The target is bacterial phosphopantetheine adenylyltransferase, an enzyme of coenzyme A biosynthesis. The site is a mostly helical surface where acidic side chains lie beside a lysine and some nonpolar residues, and the binder is a nanobody.

Target sequence: MRQAAVYPGTFDPITNGHLDIIERGADIFKTLTVAVARNDRKRPLIPFEERIAMIEKSTSHLPNVKVEGFSNLLIDYLAKKEIKHVIRGLRAISDFEYELQLALMNRQLSPEVETLFLMPRQEYIFLSSNIVREIGQMRGDYRKFVPEAVFDDIDTFFTRPPV

Starting nanobody sequence: EVQLVESGGGLVQPGGSLRLSCAASGFTIKFFIMSWVRQAPGKGLEWIGRIDYDGKLSYNPSLKSLVTISRDNSKNTLYLQMNSLRAEDTATYYCARQSAKSLKNPYNFEYYYYWGQGTTVTVSS

The two are predicted to dock like this:
Amino acid sequence: MRQAAVYPGTFDPITNGHLDIIERGADIFKTLTVAVARNDRKRPLIPFEERIAMIEKSTSHLPNVKVEGFSNLLIDYLAKKEIKHVIRGLRAISDFEYELQLALMNRQLSPEVETLFLMPRQEYIFLSSNIVREIGQMRGDYRKFVPEAVFDDIDTFFTRPPV
Amino acid sequence: EVQLVESGGGLVQPGGSLRLSCAASGFTIKFFIMSWVRQAPGKGLEWIGRIDYDGKLSYNPSLKSLVTISRDNSKNTLYLQMNSLRAEDTATYYCARQSAKSLKNPYNFEYYYYWGQGTTVTVSS
């Protein structure tokens, strides 16, 4: 339990589900790095550096949490940092087959890598960045689904139609 | 890519004033904590002050009366106004992007992940 772990993702945006997993991981590991995948080709709503900023702001109360970006393959990033533990959030049952395939692929590519699955609180088990983006684009109220400290920051990225 | 480029340094007489600029590219400065730090010849780093993402200003108490930090979000640029300059203010002045981890201890430079190249200010007769 005194080892380091990485929690990788796009975080576009960070949600309260992500924050819950970060808090759980920070309680289990001596250090936790939240690793932000650049993913420019997927055209994220929030630019890369700003996603990092929002996660740093949301996790400022957790002294053992670092936030970093990466653009290379996850296993190469892990090797460079000399970290062997990957945390993933496990939401609805349909996520498990996909997450298991990824975890087995990562182990195939780097046998020392171990993936830990953490379940969020019940209220967040269906929560995703996709849902937040969909609600925000439709001008719905997503405030309760994102960390309070960054709601206004996230909201600046939703396009408004002309009046 | 993240870049910070300081400008506006030079030679100034004691009692004079100088305005330094830091042009940021690769990110939007309003979402980050931005700091000014200086290093006098043969000395360690000295934190000058910062502006956070809400526009809140904090200063090194020993320099507070001599400096003013501002930013222009439309130009993505950070500024340092220095007044009543003294010979001891001769230094290289850096702008840096500061992590939220250093909010409570701005003198811990391990959380300053991006730095400009610096601009040199010489205060001399």

Numbering is sequential along each chain and follows no antibody scheme. The structures are predictions, and every change in binding is computed from them rather than measured.

At the start, the nanobody's Val2 and Phe27 rest against target Glu49, which also forms a salt bridge with Arg97 of CDR3. In CDR1, Thr28 hydrogen-bonds to target Glu50, Phe31 lies against Glu50, Asp153 and Phe157, and Phe32 covers Glu49 and Ala53. Tyr53 of CDR2 leans on target Lys57, and Lys101 of CDR3 hydrogen-bonds to the backbone of target Val65.

Trial 1 changes the nanobody's tyrosine 53 to glycine and tyrosine 114 to tryptophan, and predicted binding is weaker than for the starting design. Glycine removes the ring that lies on target Lys57, while tryptophan adds bulk at a CDR3 position that only grazes target Glu49. The variant has no reliable predicted placement, and either change could be responsible.

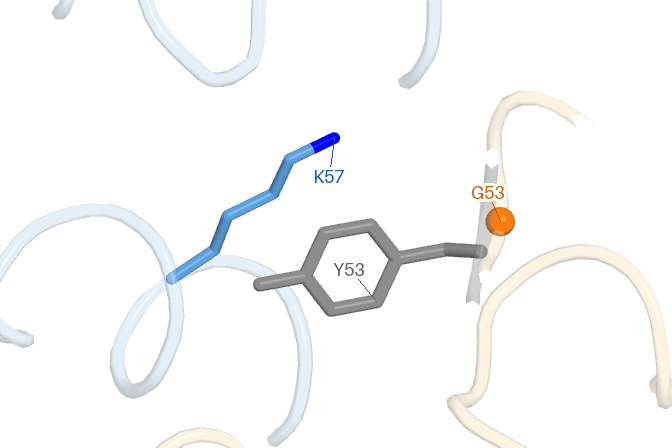
Tyrosine 53 to glycine beside target Lys57, with the old side chain in gray, the new one in orange and target residues in blue. In every panel, a dashed line is a polar contact in that particular model; the text goes by what most predictions agree on, which may be fewer bonds.

Trial 2 changes phenylalanine 32 to histidine in CDR1 and leucine 103 to alanine in CDR3. Predicted binding is stronger, and this becomes the running best. His32 still covers target Glu49 and Ala53 and adds a hydrogen bond to Glu50, as a ring carrying an NH group can. The side chain of binder Thr28 loses its own bond to that glutamate, while binder Ser99 gains a hydrogen bond to target Glu56 and Ala100 settles against it. Position 103 makes no lasting contact before or after, so histidine is the more obvious contributor, though an effect of alanine on loop shape remains possible.

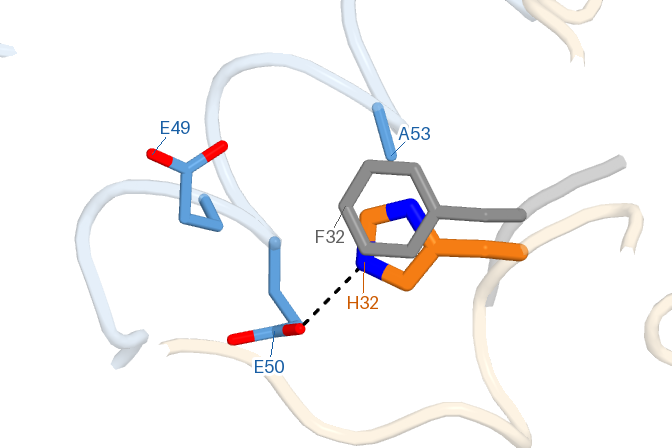
Phenylalanine 32 to histidine, with target Glu49, Glu50 and Ala53.

Trial 3 returns histidine 32 to phenylalanine and changes tyrosine 53 to phenylalanine. Against the running best, predicted binding is weaker. Both rings still lie on the target, but position 32 loses its hydrogen bond to target Glu50, and binder Thr28 takes that bond up again. This fits a preference for histidine, although the loss of the Tyr53 hydroxyl may also count.

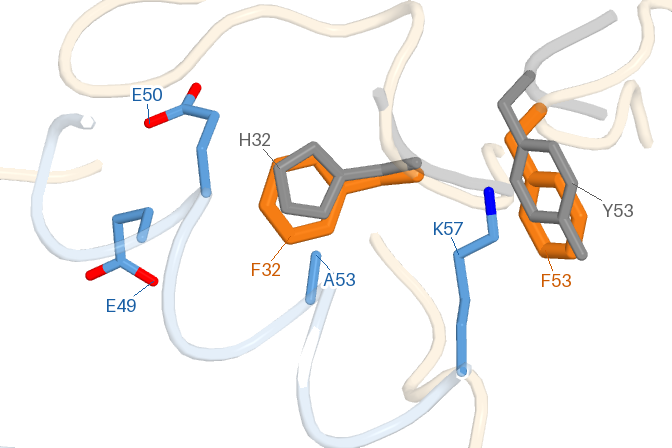
Histidine 32 to phenylalanine and tyrosine 53 to phenylalanine, with target Glu49, Glu50, Ala53 and Lys57.

In trial 4, changing phenylalanine 31 to leucine in CDR1 makes predicted binding much weaker. Phe31 spans target Glu50, Asp153 and Phe157, whereas the leucine variant cannot be placed with confidence. Leucine is also nonpolar, so this patch probably needs the breadth and flat face of the ring.

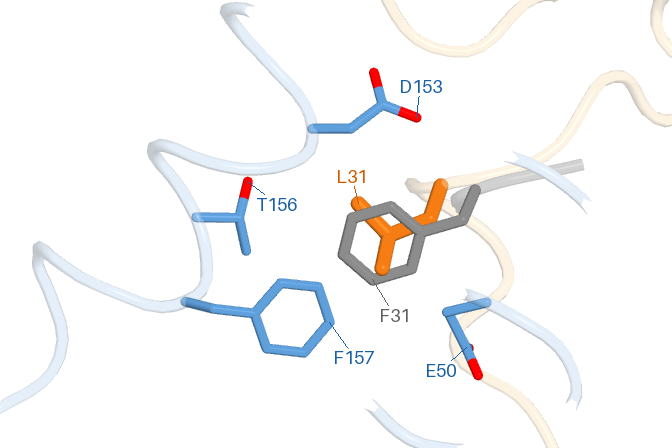
Phenylalanine 31 to leucine, among target Glu50, Asp153, Thr156 and Phe157.

Trial 5 pairs glycine 26 to lysine with phenylalanine 31 to histidine, both in CDR1, and gives much weaker predicted binding. Gly26 only brushes target Glu49, though its flexibility could matter to the loop. Histidine puts a smaller, more polar ring where Phe31 meets target Phe157. No dependable complex emerges, and the two effects cannot be separated.

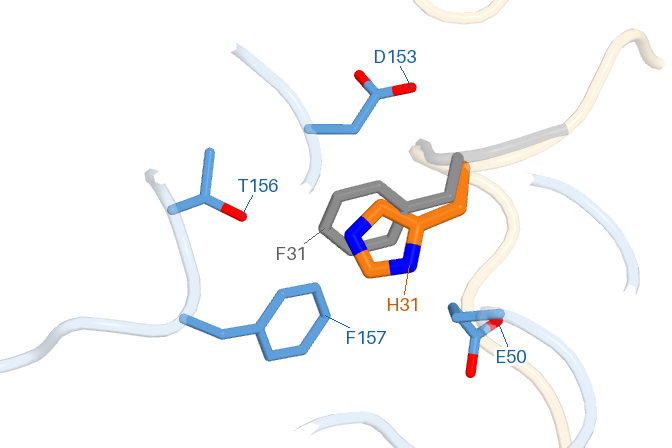
Phenylalanine 31 to histidine, laid onto the earlier design's pose, with target Glu50, Asp153, Thr156 and Phe157.

Trial 6 changes serine 99 to tyrosine in CDR3. Predicted binding is weaker. The tyrosine lies against target Glu56 and reaches the backbone of Val67 with a hydrogen bond, but serine's bond to Glu56 is gone. A short hydroxyl donor next to the carboxylate appears to be worth more than the new contacts.

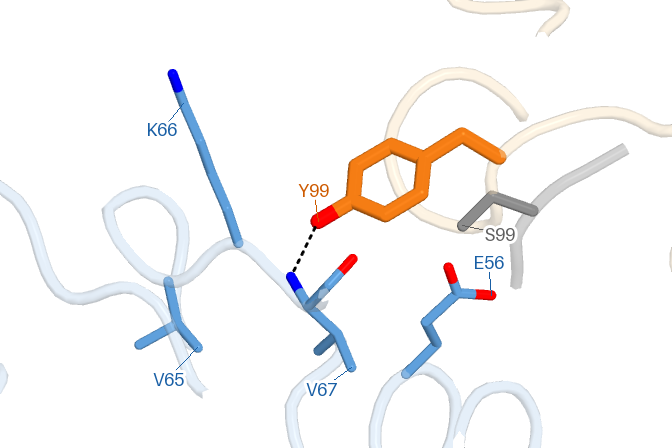
Serine 99 to tyrosine, with target Glu56, Val65, Lys66 and Val67.

With lysine 101 to tyrosine in CDR3, trial 7 yields far weaker predicted binding. In the running best, Lys101 runs along target Glu56 and hydrogen-bonds to the backbone of Thr59, Leu62 and Val65. A flexible chain tipped with an ammonium group suits the carbonyls exposed where a helix gives way to a loop. A rigid phenol probably cannot serve them all, and the variant finds no convincing position.

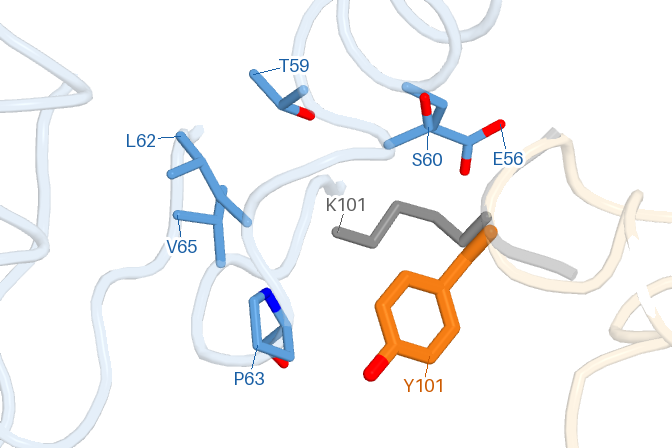
Lysine 101 to tyrosine, overlaid on the earlier design's pose, near target Glu56, Thr59, Leu62 and Val65.

Trial 8 changes phenylalanine 27 to serine in CDR1 and arginine 97 to phenylalanine in CDR3. Predicted binding is much weaker. Both original residues engage target Glu49, one by packing and the other by a salt bridge. Losing cover and charge pairing together may explain why the binding mode becomes uncertain.

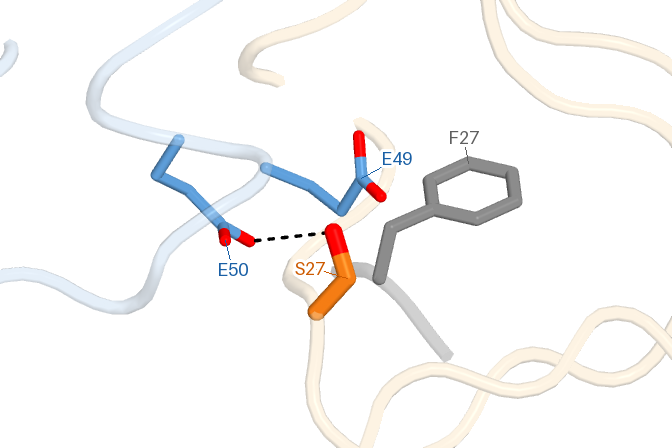
Phenylalanine 27 to serine, beside target Glu49 and Glu50.

Trial 9 combines phenylalanine 31 to tyrosine with lysine 101 to valine, leaving predicted binding far weaker. Valine cannot make lysine's hydrogen bonds to the target backbone, and tyrosine adds a hydroxyl that may fit poorly near target Asp153 and Phe157. The predicted complex is too uncertain to show which matters more.

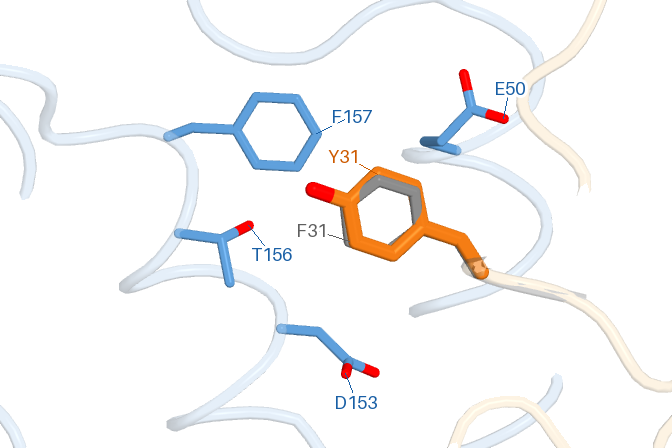
Phenylalanine 31 to tyrosine, superimposed on the earlier design's pose, with target Glu50, Asp153, Thr156 and Phe157.

In trial 10, the changes are phenylalanine 31 to arginine and arginine 97 to tyrosine. Predicted binding is much weaker, with no trustworthy placement. Arginine might seem suited to target Glu50 and Asp153, but the pair of changes gives up both the aromatic contact with target Phe157 and the salt bridge to Glu49.

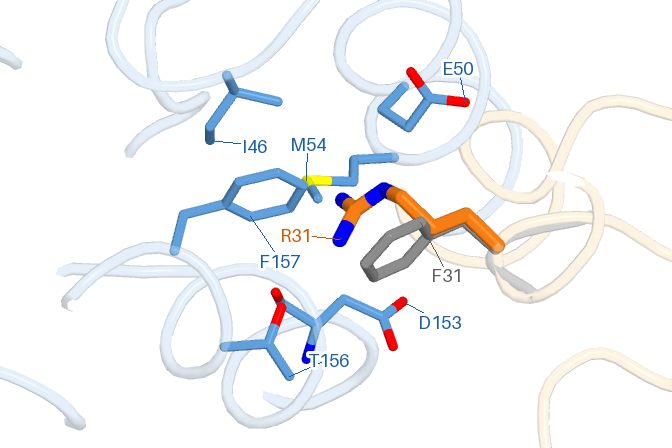
Phenylalanine 31 to arginine, laid onto the earlier design's pose, with target residues including Glu50, Met54, Asp153 and Phe157.

Trial 11 changes threonine 28 to tyrosine in CDR1 and tyrosine 113 to asparagine in CDR3. Predicted binding is stronger, so both join the running best. Tyr28 keeps the backbone hydrogen bond to target Glu50 and now also lies against that residue, while binder Phe31 extends its contact to target Thr156. Position 113 only skims target Glu56 in either form. Fuller packing by CDR1 is a plausible reason, although neither change is tested alone.

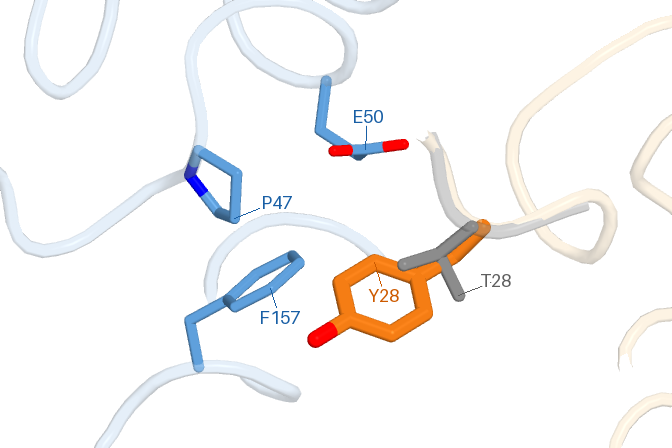
Threonine 28 to tyrosine, with target Pro47, Glu50 and Phe157.

Trial 12 changes serine 99 to phenylalanine, and predicted binding is far weaker than for the new running best. The ring cannot replace the hydrogen bond to target Glu56 and hardly reaches it. Binder Ala100 also loses contact with target Lys57, and Lys101 with Glu56, suggesting that bulk here displaces the adjoining stretch of CDR3.

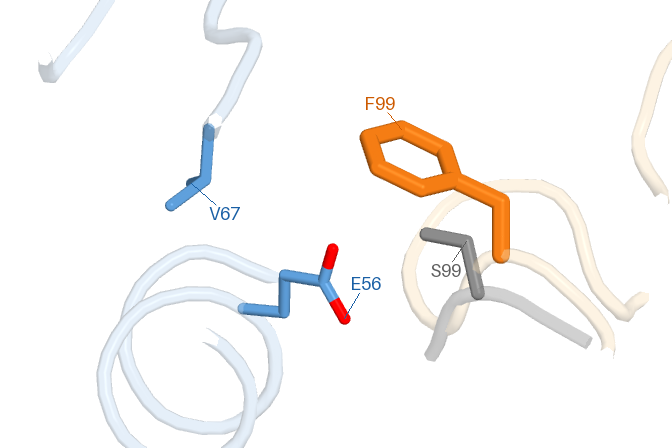
Serine 99 to phenylalanine, near target Glu56 and Val67.

Changing tyrosine 28 to arginine and phenylalanine 31 to tyrosine in trial 13 makes predicted binding much weaker. Both original rings lie against target Glu50, and the variant has no well-defined position. Any attraction between arginine and that glutamate seems insufficient to offset the altered packing. As in trial 9, tyrosine at 31 comes with a second change, so its own cost is unknown.

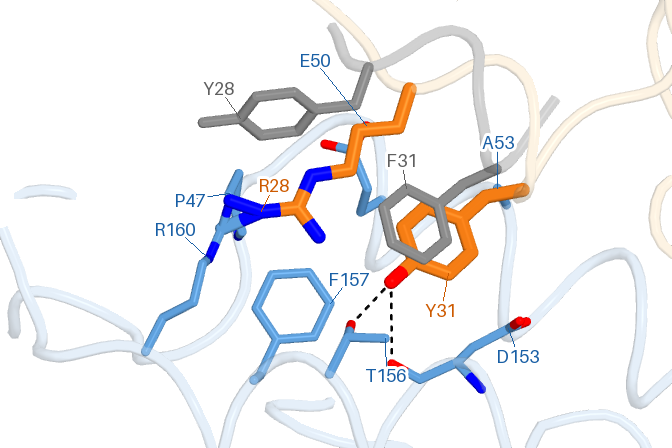
Phenylalanine 31 to tyrosine and tyrosine 28 to arginine, with target residues including Pro47, Glu50, Asp153 and Phe157.

Trial 14 changes serine 99 to lysine. The result is much weaker predicted binding. Despite its opposite charge, lysine makes only a glancing contact with target Glu56. Serine's hydrogen bond disappears, along with the same neighboring contacts lost in trial 12, so fit seems to matter more than charge here.

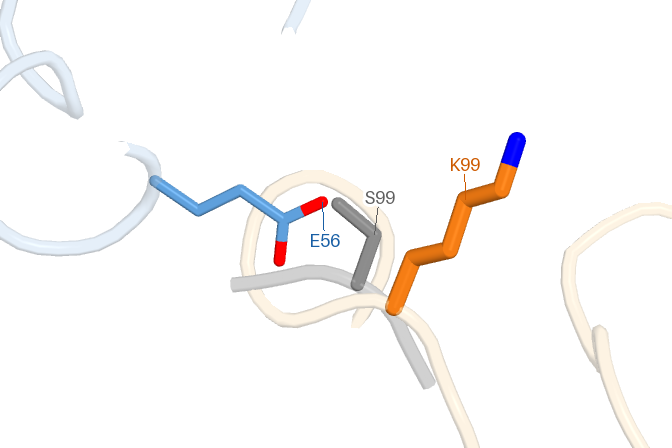
Serine 99 to lysine, beside target Glu56.

Trial 15 couples arginine 97 to methionine with serine 99 to threonine, and predicted binding is far weaker. The salt bridge to target Glu49 and the hydrogen bond to Glu56 are both lost, and binder Ala100 and Lys101 again slip off target Lys57 and Glu56. Binder Tyr114 gains packing and a hydrogen bond with Glu49, without making up the difference. Threonine retains a hydroxyl, so its extra methyl may be awkward, but the change at 97 clouds that reading.

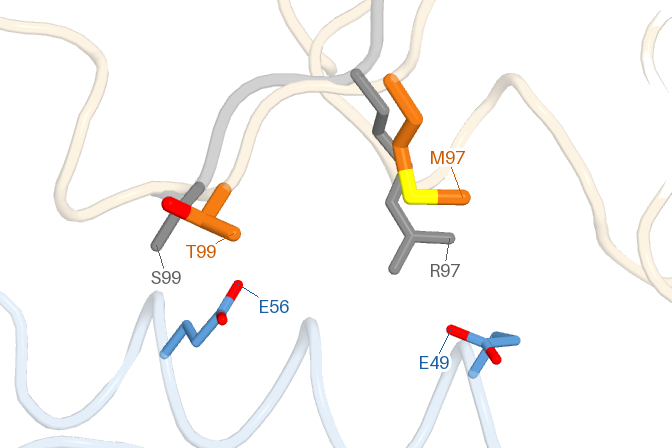
Serine 99 to threonine and arginine 97 to methionine, with target Glu49 and Glu56.

In trial 16, phenylalanine 31 to histidine accompanies serine 99 to lysine. Predicted binding is much weaker. The changes remove both the phenyl ring beside target Phe157 and the hydroxyl that bonds to Glu56, and no reliable arrangement is found. Lysine at 99 is already costly alone, so this says little more about histidine.

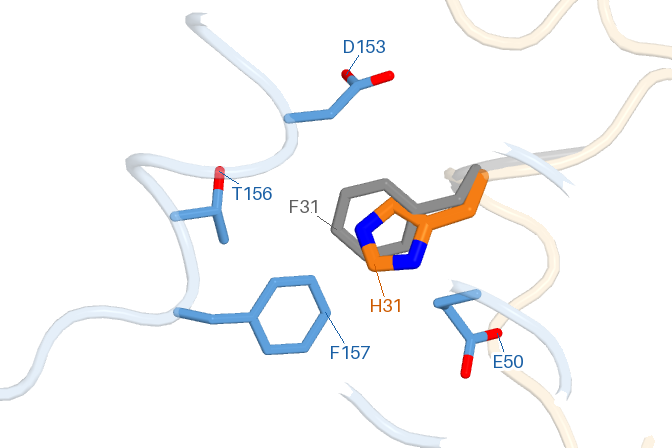
Phenylalanine 31 to histidine, overlaid on the earlier design's pose, among target Glu50, Asp153, Thr156 and Phe157.

Trial 17 changes aspartate 54 to lysine in CDR2. Predicted binding is stronger, and the change is carried forward. Neither residue makes a persistent contact with the target, but the backbone of binder Phe31 gains a hydrogen bond to target Lys57. Direct contacts at position 54 do not explain the gain. Reversing the charge may ease repulsion from this acidic surface or subtly shift the loops.

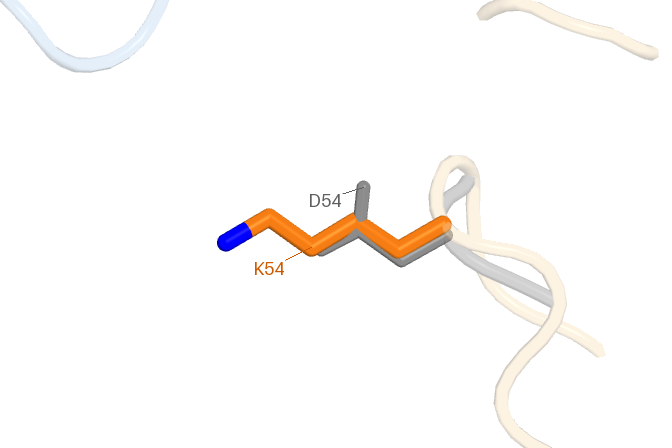
Aspartate 54 to lysine, with no target residue close enough to be drawn.

Trial 18 changes arginine 97 to serine, which makes predicted binding weaker. Serine has no lasting contact in place of the salt bridge to target Glu49. Binder Tyr114 again lies against that glutamate and hydrogen-bonds to it, but a neutral partner appears to compensate only in part.

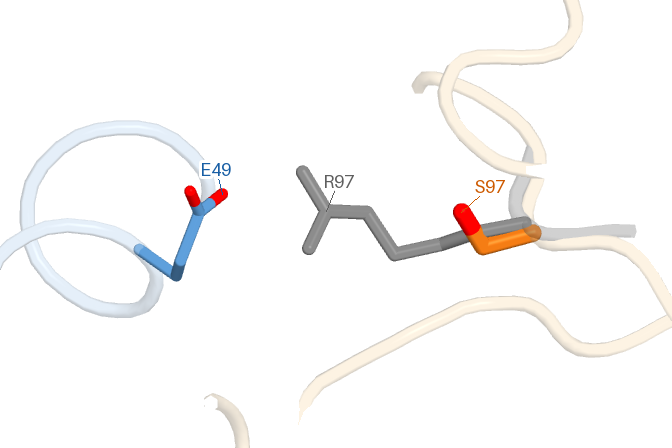
Arginine 97 to serine, beside target Glu49.

The best design overall comes from trial 17. It carries threonine 28 to tyrosine, phenylalanine 32 to histidine, aspartate 54 to lysine, leucine 103 to alanine and tyrosine 113 to asparagine. Its predicted binding is much stronger than that of the starting design, and its interface is modelled with moderate confidence.

Final nanobody sequence: EVQLVESGGGLVQPGGSLRLSCAASGFYIKFHIMSWVRQAPGKGLEWIGRIDYKGKLSYNPSLKSLVTISRDNSKNTLYLQMNSLRAEDTATYYCARQSAKSAKNPYNFEYYNYWGQGTTVTVSS

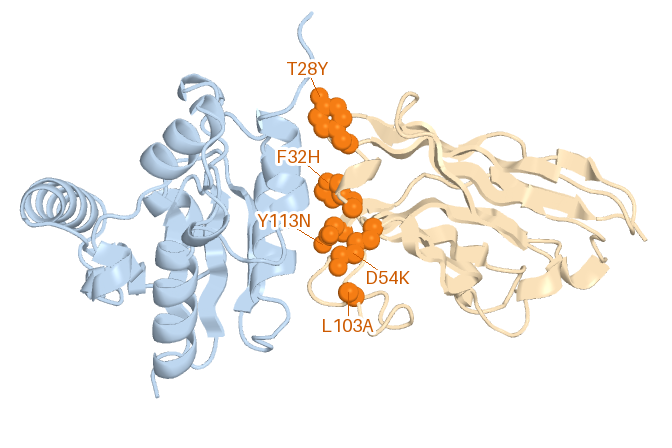
The whole final complex, with the target in pale blue, the binder in pale orange and the side chains that differ from the start as orange spheres.

The predictions favor a binder that covers this acidic helical face with rings and gives its glutamates well-placed polar partners. In CDR1, that means phenylalanine at 31 against target Glu50, Asp153, Thr156 and Phe157, with Phe27 over Glu49. Tyr28 and the hydrogen-bonding His32 also appear to suit target Glu50, though each arrives with a companion change. In CDR2, the favored design keeps Tyr53 on target Lys57 and has lysine in place of aspartate at 54. In CDR3, the predictions favor arginine at 97 for target Glu49, a small serine at 99 for Glu56, and lysine at 101 for the backbone of Thr59, Leu62 and Val65.

The predictions argue against enlarging binder position 99, removing the charge at 97 or 101, and replacing Phe31, where leucine alone and every polar substitute in combination give much weaker predicted binding. Added positive charge is no general recipe for this acidic target: it is favored at 54, outside the contact surface, but in none of the variants where it displaces a contacting ring or Ser99.